A minibinder for Helicobacter pylori phosphate acetyltransferase

Start with an arginine. It sits on a helix of our target, phosphate acetyltransferase from Helicobacter pylori, and brings a positive charge to a site that also offers a strand edge and patches of nonpolar surface. Our binder has 87 residues. Every structure and outcome here is computed, and none has been measured at the bench.

Here is the target: MGLEKKAKKQIKKVVLPESEDERILKAAHRLNAMGAVGLILLGDKEAINSKNLNLNLENVEIIDPSTSHYREEFANSLYELRKSKGLSEQEAEQLVLDKTYFATMLVHSGYAHAMVSGVNHS

And here is the starting binder: SEEERKEIIDKFLDNYEKAKKGEGGEEVYESEEYAPIFSPYKNEDGSIKETVGILIKKEARKEISLEILEEIYGNPDEALEEFLEEQ

Modelled complex:
């Protein structure tokens, strides 16, 4: 009987933009513990760490849209994508700060393979 | 293709804006590369708990755990379940 070891040559990246939500942080902890995916949270790293949830997020990438080096690239890409619908460059610069828009641009650019986000519902 | 990707992303963002306003329902799109989905997650009594937007490359389908999504958002609709379980 032989053991088959399958080496993953490429880790898929999943964006969970709702870093203020404890459900999402706990899910990120469990997904990180499984080791099968790369995780990206969107938000302020100090704010996430200050929640003191006793979670292991050691290998989880945390990106703040407001300070990210992707910000300009994503604003330009969003503008090009939606200018035919009347979106201005200034509007695109503001919209990429929305965590769902930023996560969408991470997938669009190919940096991430998936994003999952709740939306406000009322 | 590039144009197909642009159209899918554009439609996903449109549906996000509708969902923020409480408009729109279950939306599932498929393309060769992506499955953009807006899915209501429901409580056991059938009432809507919240709506979840998912944008995923088909090659990454297995990396999203239904168990974890169910724990966060509740029971997914059938279309999302079928998509995530399809090979």

That arginine is the target's R23, and the binder's second helix lies against it and the neighbouring I24 and A27. The binder's second strand pairs with the target's strand from M115 to V119, while its first helix covers the target's L81, R82, Y101, T104 and H108. We compare each variant with the best design so far, which I'll call the baseline. Mutations are always in the binder.

1. We begin with E50M. E50, on the binder's second strand, forms a salt bridge with the target's R23. The E50M variant is predicted to lose affinity, so the baseline stands. Methionine only grazes the target's V119. It has length but no charge, and it seems to gain too little in packing to pay for the missing salt bridge.

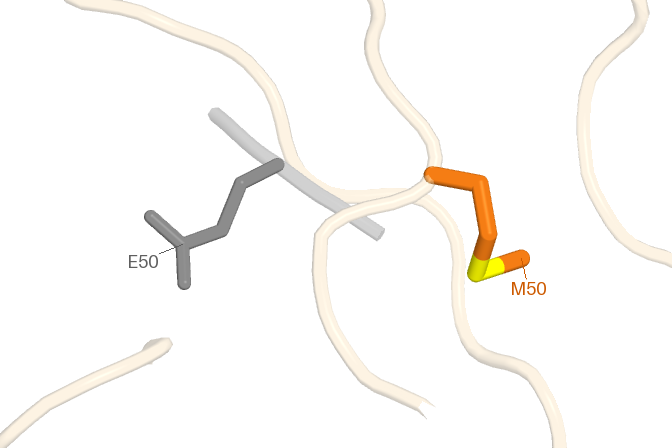
E50M, with the old binder laid onto the new pose and no target residue near enough to draw; in the close-ups, the old side chain is gray, the new one orange and target residues blue. Each close-up shows one of several predicted models, with close polar atoms joined by dashes; a bond that most other predictions lack is treated as absent in the text.

2. E50L puts a branched nonpolar residue in place of that same partner of the target's R23. Were the binder to take on E50L, the expected result would be a loss of binding. Leucine just brushes the target's V119 and N120. The binder's I72 picks up packing on the target's L16, L31 and V116, but its R5 and Y16 lose contacts. Both replacements give up the charge and both fare worse, which suggests that the pairing with R23 matters.

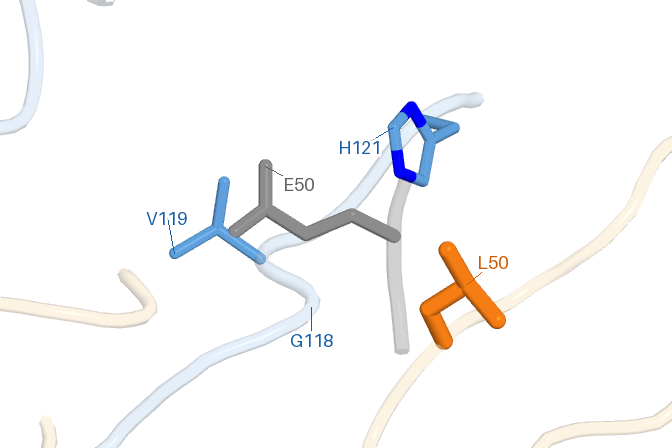
E50L beside the target's G118, V119 and H121, with the old binder laid onto the new pose.

3. Further along the binder's strand comes I54D, where the isoleucine packs against the target's V116. The computed effect on binding is strongly negative. There is no trustworthy pose for this variant, so I can't tell you what the aspartate touches. A plausible explanation is that burying a charge against valine costs it water and offers no partner in return. Aspartate is also a poor strand former.

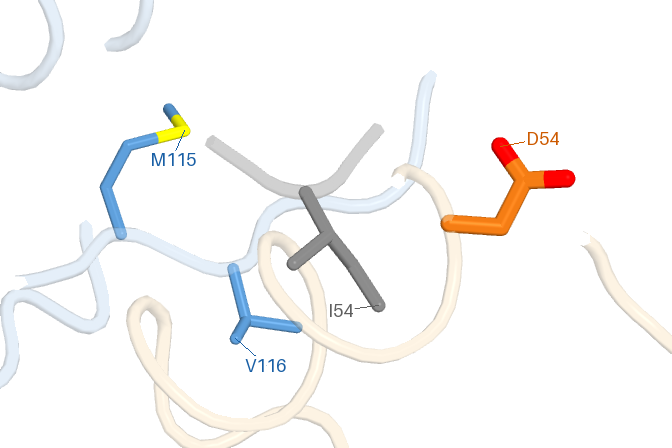
I54D near the target's M115 and V116, with the variant laid onto the earlier design's pose.

4. Now I56L. The binder's I56, at the end of that strand, rests on the target's A114. On the predictions, I'd call I56L about neutral for binding the target, and we keep isoleucine. Leucine rests on A114 too. The two side chains are equal in size and both nonpolar, and moving the branch apparently matters little here.

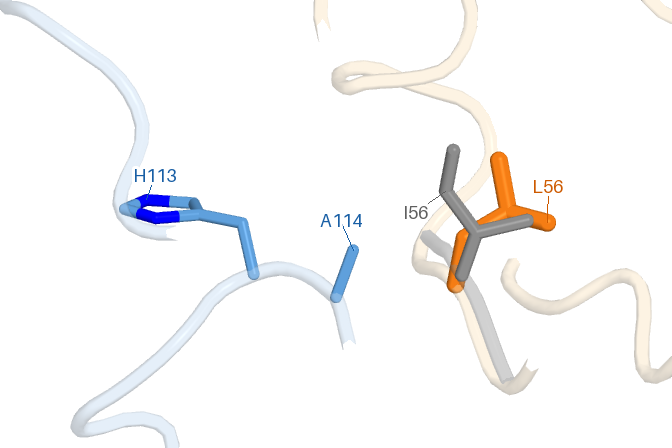
I56L with the target's H113 and A114.

5. E63A trims a binder loop residue that packs on the target's K12 and V37. Put simply, the modelled binder sticks to the target about as before. Alanine makes only glancing contact with the target's K12, V14 and V37. Meanwhile the binder's E59 forms a salt bridge with K12, and its Y16 loses a hydrogen bond to the target's T100. The new bridge may compensate, or the glutamate at 63 may have contributed little to begin with.

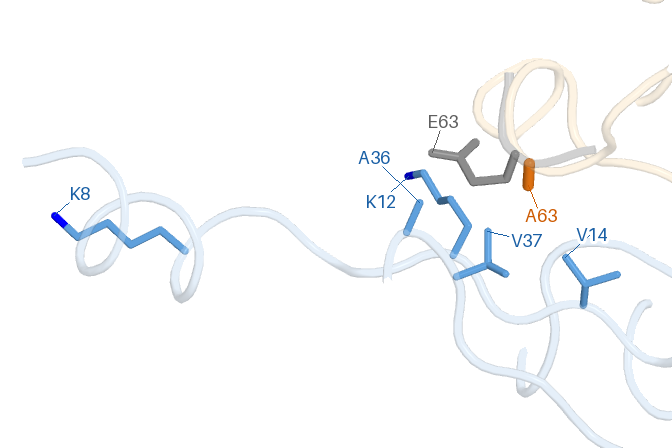
E63A among the target's K8, K12, V14, A36 and V37.

6. Over on the binder's first helix we have L13H. The leucine nestles against the target's R82, Y101 and T104. The L13H variant is predicted to keep roughly its affinity, and the baseline stays. Histidine retains that packing and adds a hydrogen bond to T104, while the binder's F12 takes over from its I9 in contacting that threonine. This partly polar patch seems to accept either residue, perhaps because the new bond only repays the cost of taking histidine out of water.

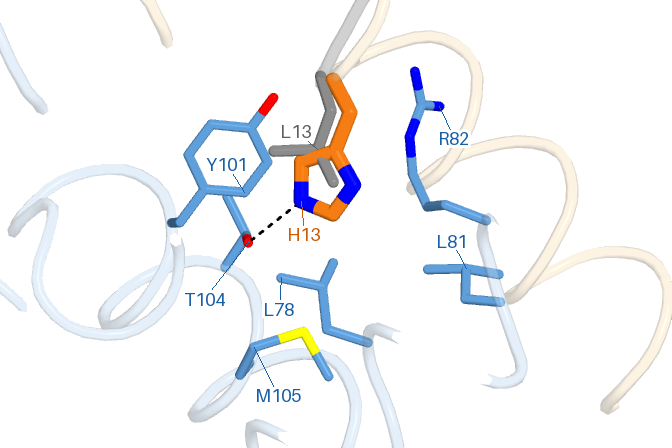
L13H surrounded by the target's L78, L81, R82, Y101, T104 and M105.

7. E59Y changes a binder loop residue that lies against the target's K12. Were the binder to adopt it, the predicted result would be a large loss of binding. The pose shifts, and the tyrosine lands on the target's R23 and A27, a different part of the site. The binder's F12 gains a contact, but its R5, I9 and Y16 lose packing on the target's H108, T104 and V119, respectively. The ring may favor another placement at the first helix's expense, though with the binder moving, the cause is hard to isolate.

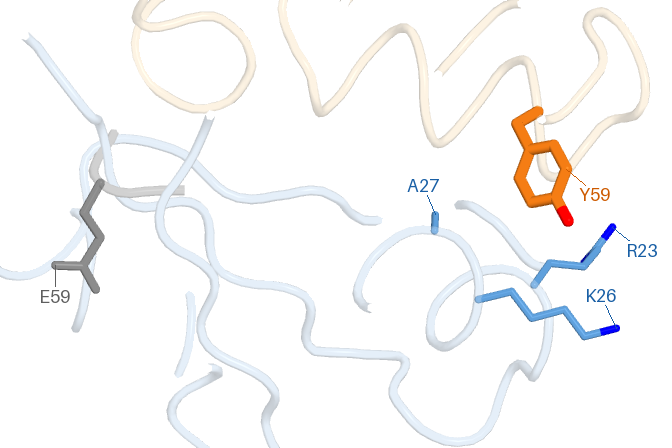
E59Y by the target's R23, K26 and A27, with the old binder laid onto the new pose.

8. Next is K6Y, early in the binder's first helix, where the lysine leans on the target's L81. The modelled effect on binding is essentially neutral, so lysine stays. Tyrosine keeps the L81 contact and also reaches the target's H108. This is probably the rim of the interface, where extra contact with a partly exposed ring buys little.

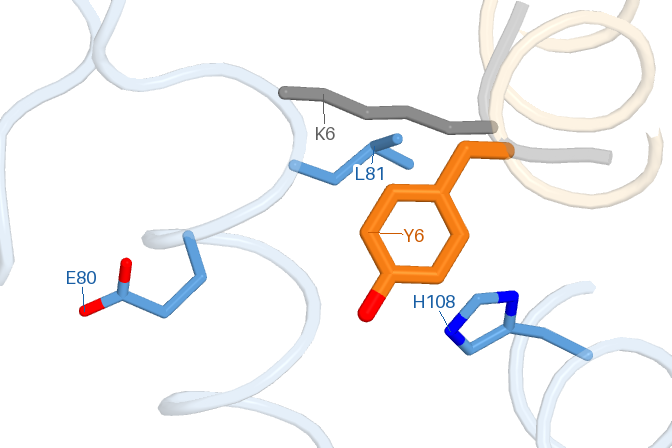
K6Y with the target's E80, L81 and H108.

9. L55P takes us back to the binder's strand. L55 packs on the target's T104, V107 and M115, and its backbone hydrogen-bonds to that of M115. Going by the predictions, I'd call L55P a heavy loser for binding the target. The pose moves, leaving proline only skimming the target's H113 and A114, and the first helix trades contacts, losing some with the target's L81 and V119. Proline has no backbone NH to donate and fits poorly within a strand. It likely spoils both the pairing and the packing, and this variant can't separate the two.

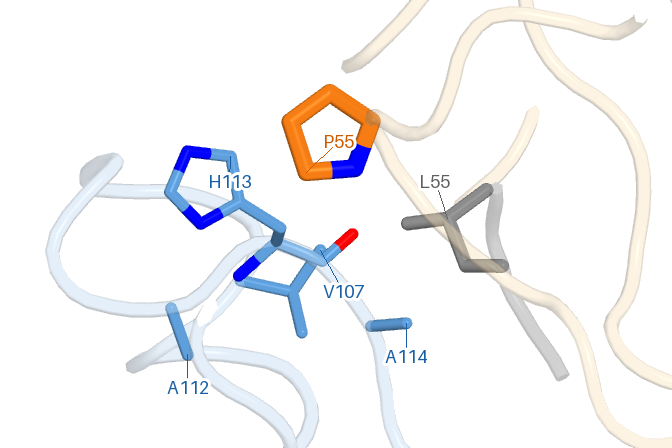
L55P near the target's V107, A112, H113 and A114, with the old binder laid onto the new pose.

10. On the binder's second helix, consider I72M. The isoleucine packs on the target's R23, I24 and A27, and its backbone hydrogen-bonds to R23. Put simply, I72M is expected to leave the binder sticking about as tightly as before, and it isn't carried forward. Methionine keeps the hydrogen bond and the packing on I24 and A27. It gives up packing on R23, while the binder's Y73 gains contact with I24. Either nonpolar side chain appears able to cover this patch.

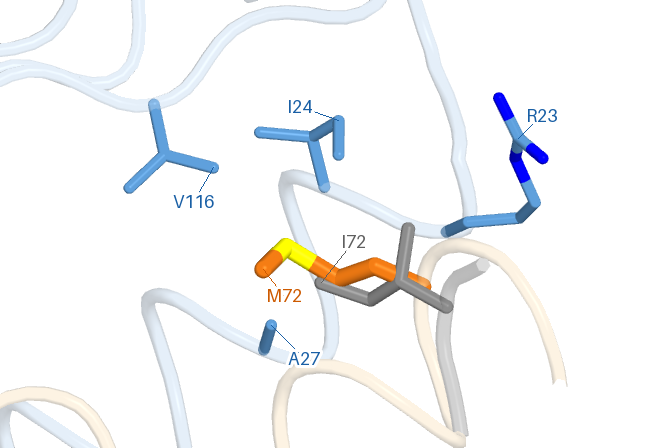
I72M against the target's R23, I24, A27 and V116.

11. With I56V we revisit the binder's strand residue that sits on the target's A114. The I56V variant is predicted to gain affinity, and it becomes the baseline. Valine still packs on A114, and the binder's R5 loses its contact with the target's H108, so the contacts don't explain the gain. Since leucine and isoleucine were about equal, my guess is that a slightly smaller side chain fits more comfortably.

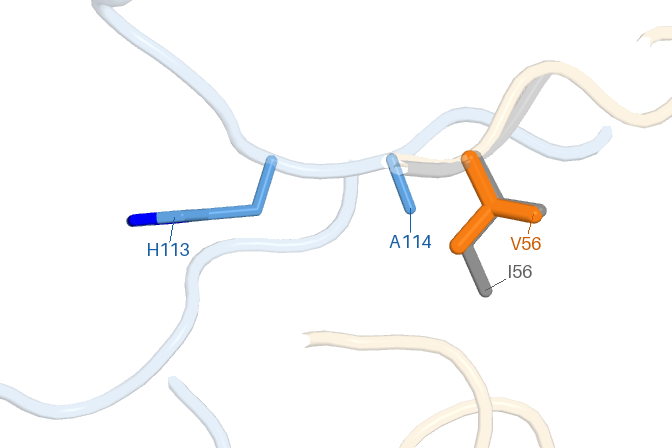
I56V with the target's H113 and A114.

12. On that baseline we try Y16R, in the binder's first helix. The tyrosine hydrogen-bonds to the target's D98 and packs on D98, T100, Y101 and V119. Were the binder to take on Y16R, the computed result would be weaker binding, so tyrosine stays. Arginine still packs on T100 and V119, and it makes hydrogen bonds to the target's S117 and the backbone of G118. But it leaves D98 and Y101 behind. A flexible chain may be a poor substitute for a broad ring here, even with new hydrogen bonds.

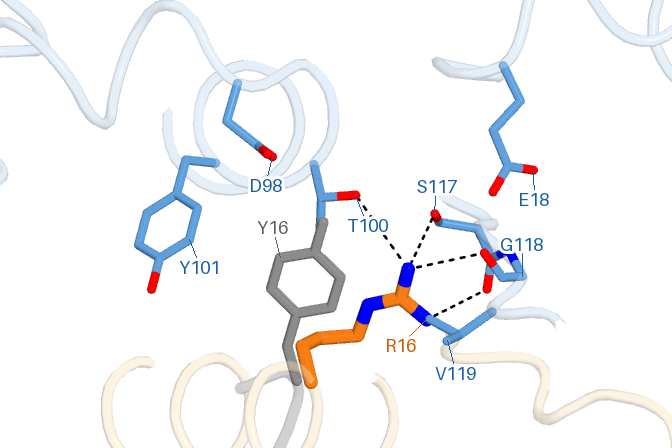
Y16R among the target's E18, D98, T100, Y101, S117, G118 and V119.

13. Y73R makes the same exchange on the binder's second helix. Y73 hydrogen-bonds to the target's E18 and packs on its G118. The predicted effect on binding is negative. Arginine does form a salt bridge with E18, but it also comes close to the target's positive R23 and no longer packs on G118. Contacts elsewhere both come and go. Repulsion and lost packing probably outweigh the bridge, whereas neutral tyrosine can engage E18 without repelling R23.

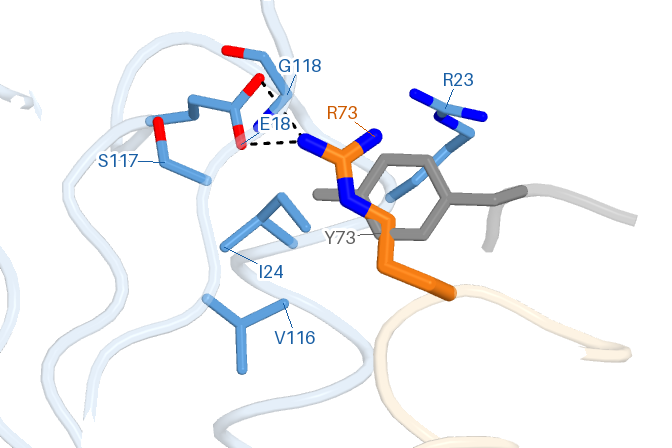
Y73R with the target's E18, R23, I24, V116, S117 and G118.

14. Now I9H, at a position in the binder's first helix that packs on the target's L81, T104 and H108. From the modelling, I'd call I9H roughly neutral for binding the target, and the baseline is unchanged. Histidine lets go of L81 and keeps the other contacts. It hydrogen-bonds to the backbone of H108, as the binder's R5 now does too. This looks like an even trade of nonpolar packing for polar contact.

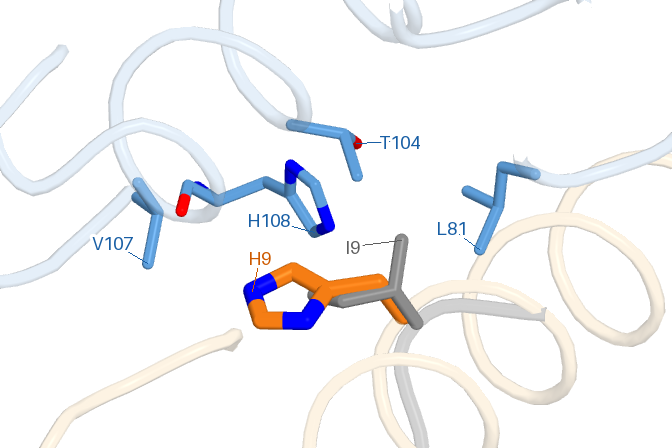
I9H beside the target's L81, T104, V107 and H108.

15. L69I alters a residue of the binder's second helix that is only just in reach of the target's V116. Put simply, L69I is predicted to make this binder stick more tightly, and it joins I56V in the baseline. Isoleucine packs properly on V116. The binder's I64 also settles onto the target's V14 and A114, and its Y73 onto R23. The binder's K49 moves away from the like charge of R23, although its T51 loses a hydrogen bond to the target's H121. Branching closer to the backbone seems to fill this nonpolar space better.

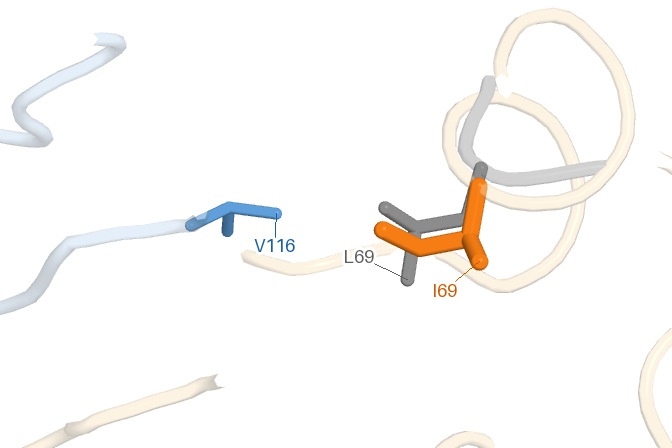
L69I with the target's V116.

16. We return to Y16R, now on the baseline carrying I56V+L69I. The binder's tyrosine still hydrogen-bonds to the target's D98 and packs on D98, T100, Y101 and V119. The Y16R variant is predicted to lose affinity, and it is set aside. This time arginine forms a salt bridge with D98 and a hydrogen bond to T100, while packing on T100 and V119. Elsewhere, the binder's K49 gains a backbone hydrogen bond to the target's H121, and its Y73 loses the bond to E18. In both backgrounds arginine finds polar partners but gives up packing on D98 and Y101, which points to the ring's fit as what counts.

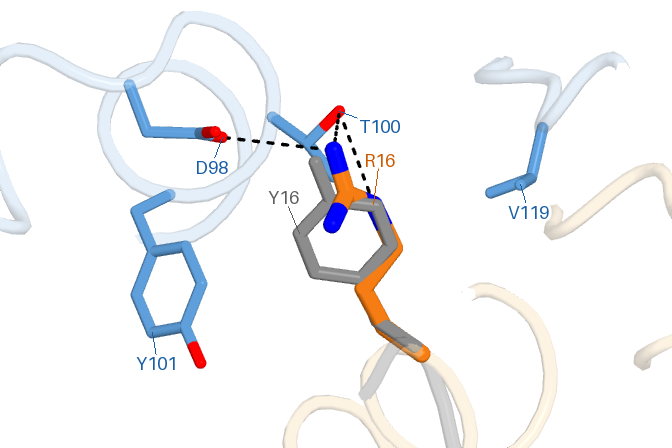
Y16R with the target's D98, T100, Y101 and V119.

The best design overall, then, is I56V+L69I. It is predicted to bind better than the starting design, and its interface is modelled with confidence.

Here is its sequence: SEEERKEIIDKFLDNYEKAKKGEGGEEVYESEEYAPIFSPYKNEDGSIKETVGILVKKEARKEISLEIIEEIYGNPDEALEEFLEEQ

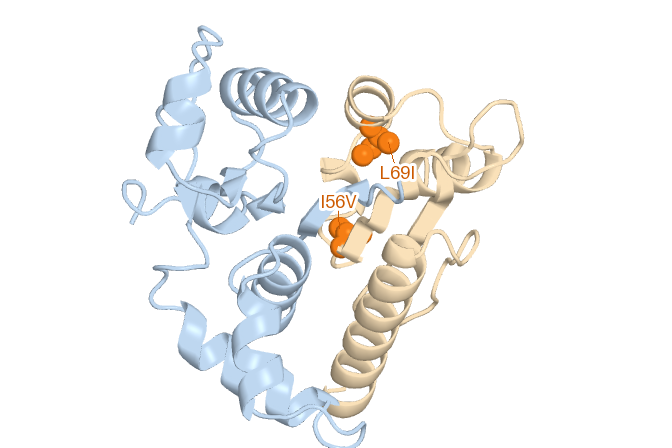
The whole final complex, with the target in pale blue, the binder in pale orange and the side chains that differ from the start as orange spheres.

So what does this target want? The predictions favor a binder strand that pairs with the target's strand edge and carries nonpolar side chains: I54 on the target's V116, L55 on its T104, V107 and M115, and a compact valine at 56 on its A114. They favor isoleucine at binder position 69, also against V116, and glutamate at 50 to meet the target's R23. They prefer tyrosine to arginine at binder position 16, by the target's D98 and Y101, and at 73, by its E18 and G118.

Binder positions 6, 9, 13, 63 and 72 look more forgiving, at least of the replacements tried. The predictions argue most strongly against aspartate at 54, proline at 55 and tyrosine at 59, and also against swapping the acid at 50 for a nonpolar residue. Overall, they favor small refinements of nonpolar fit over trading existing packing for a new hydrogen bond or salt bridge.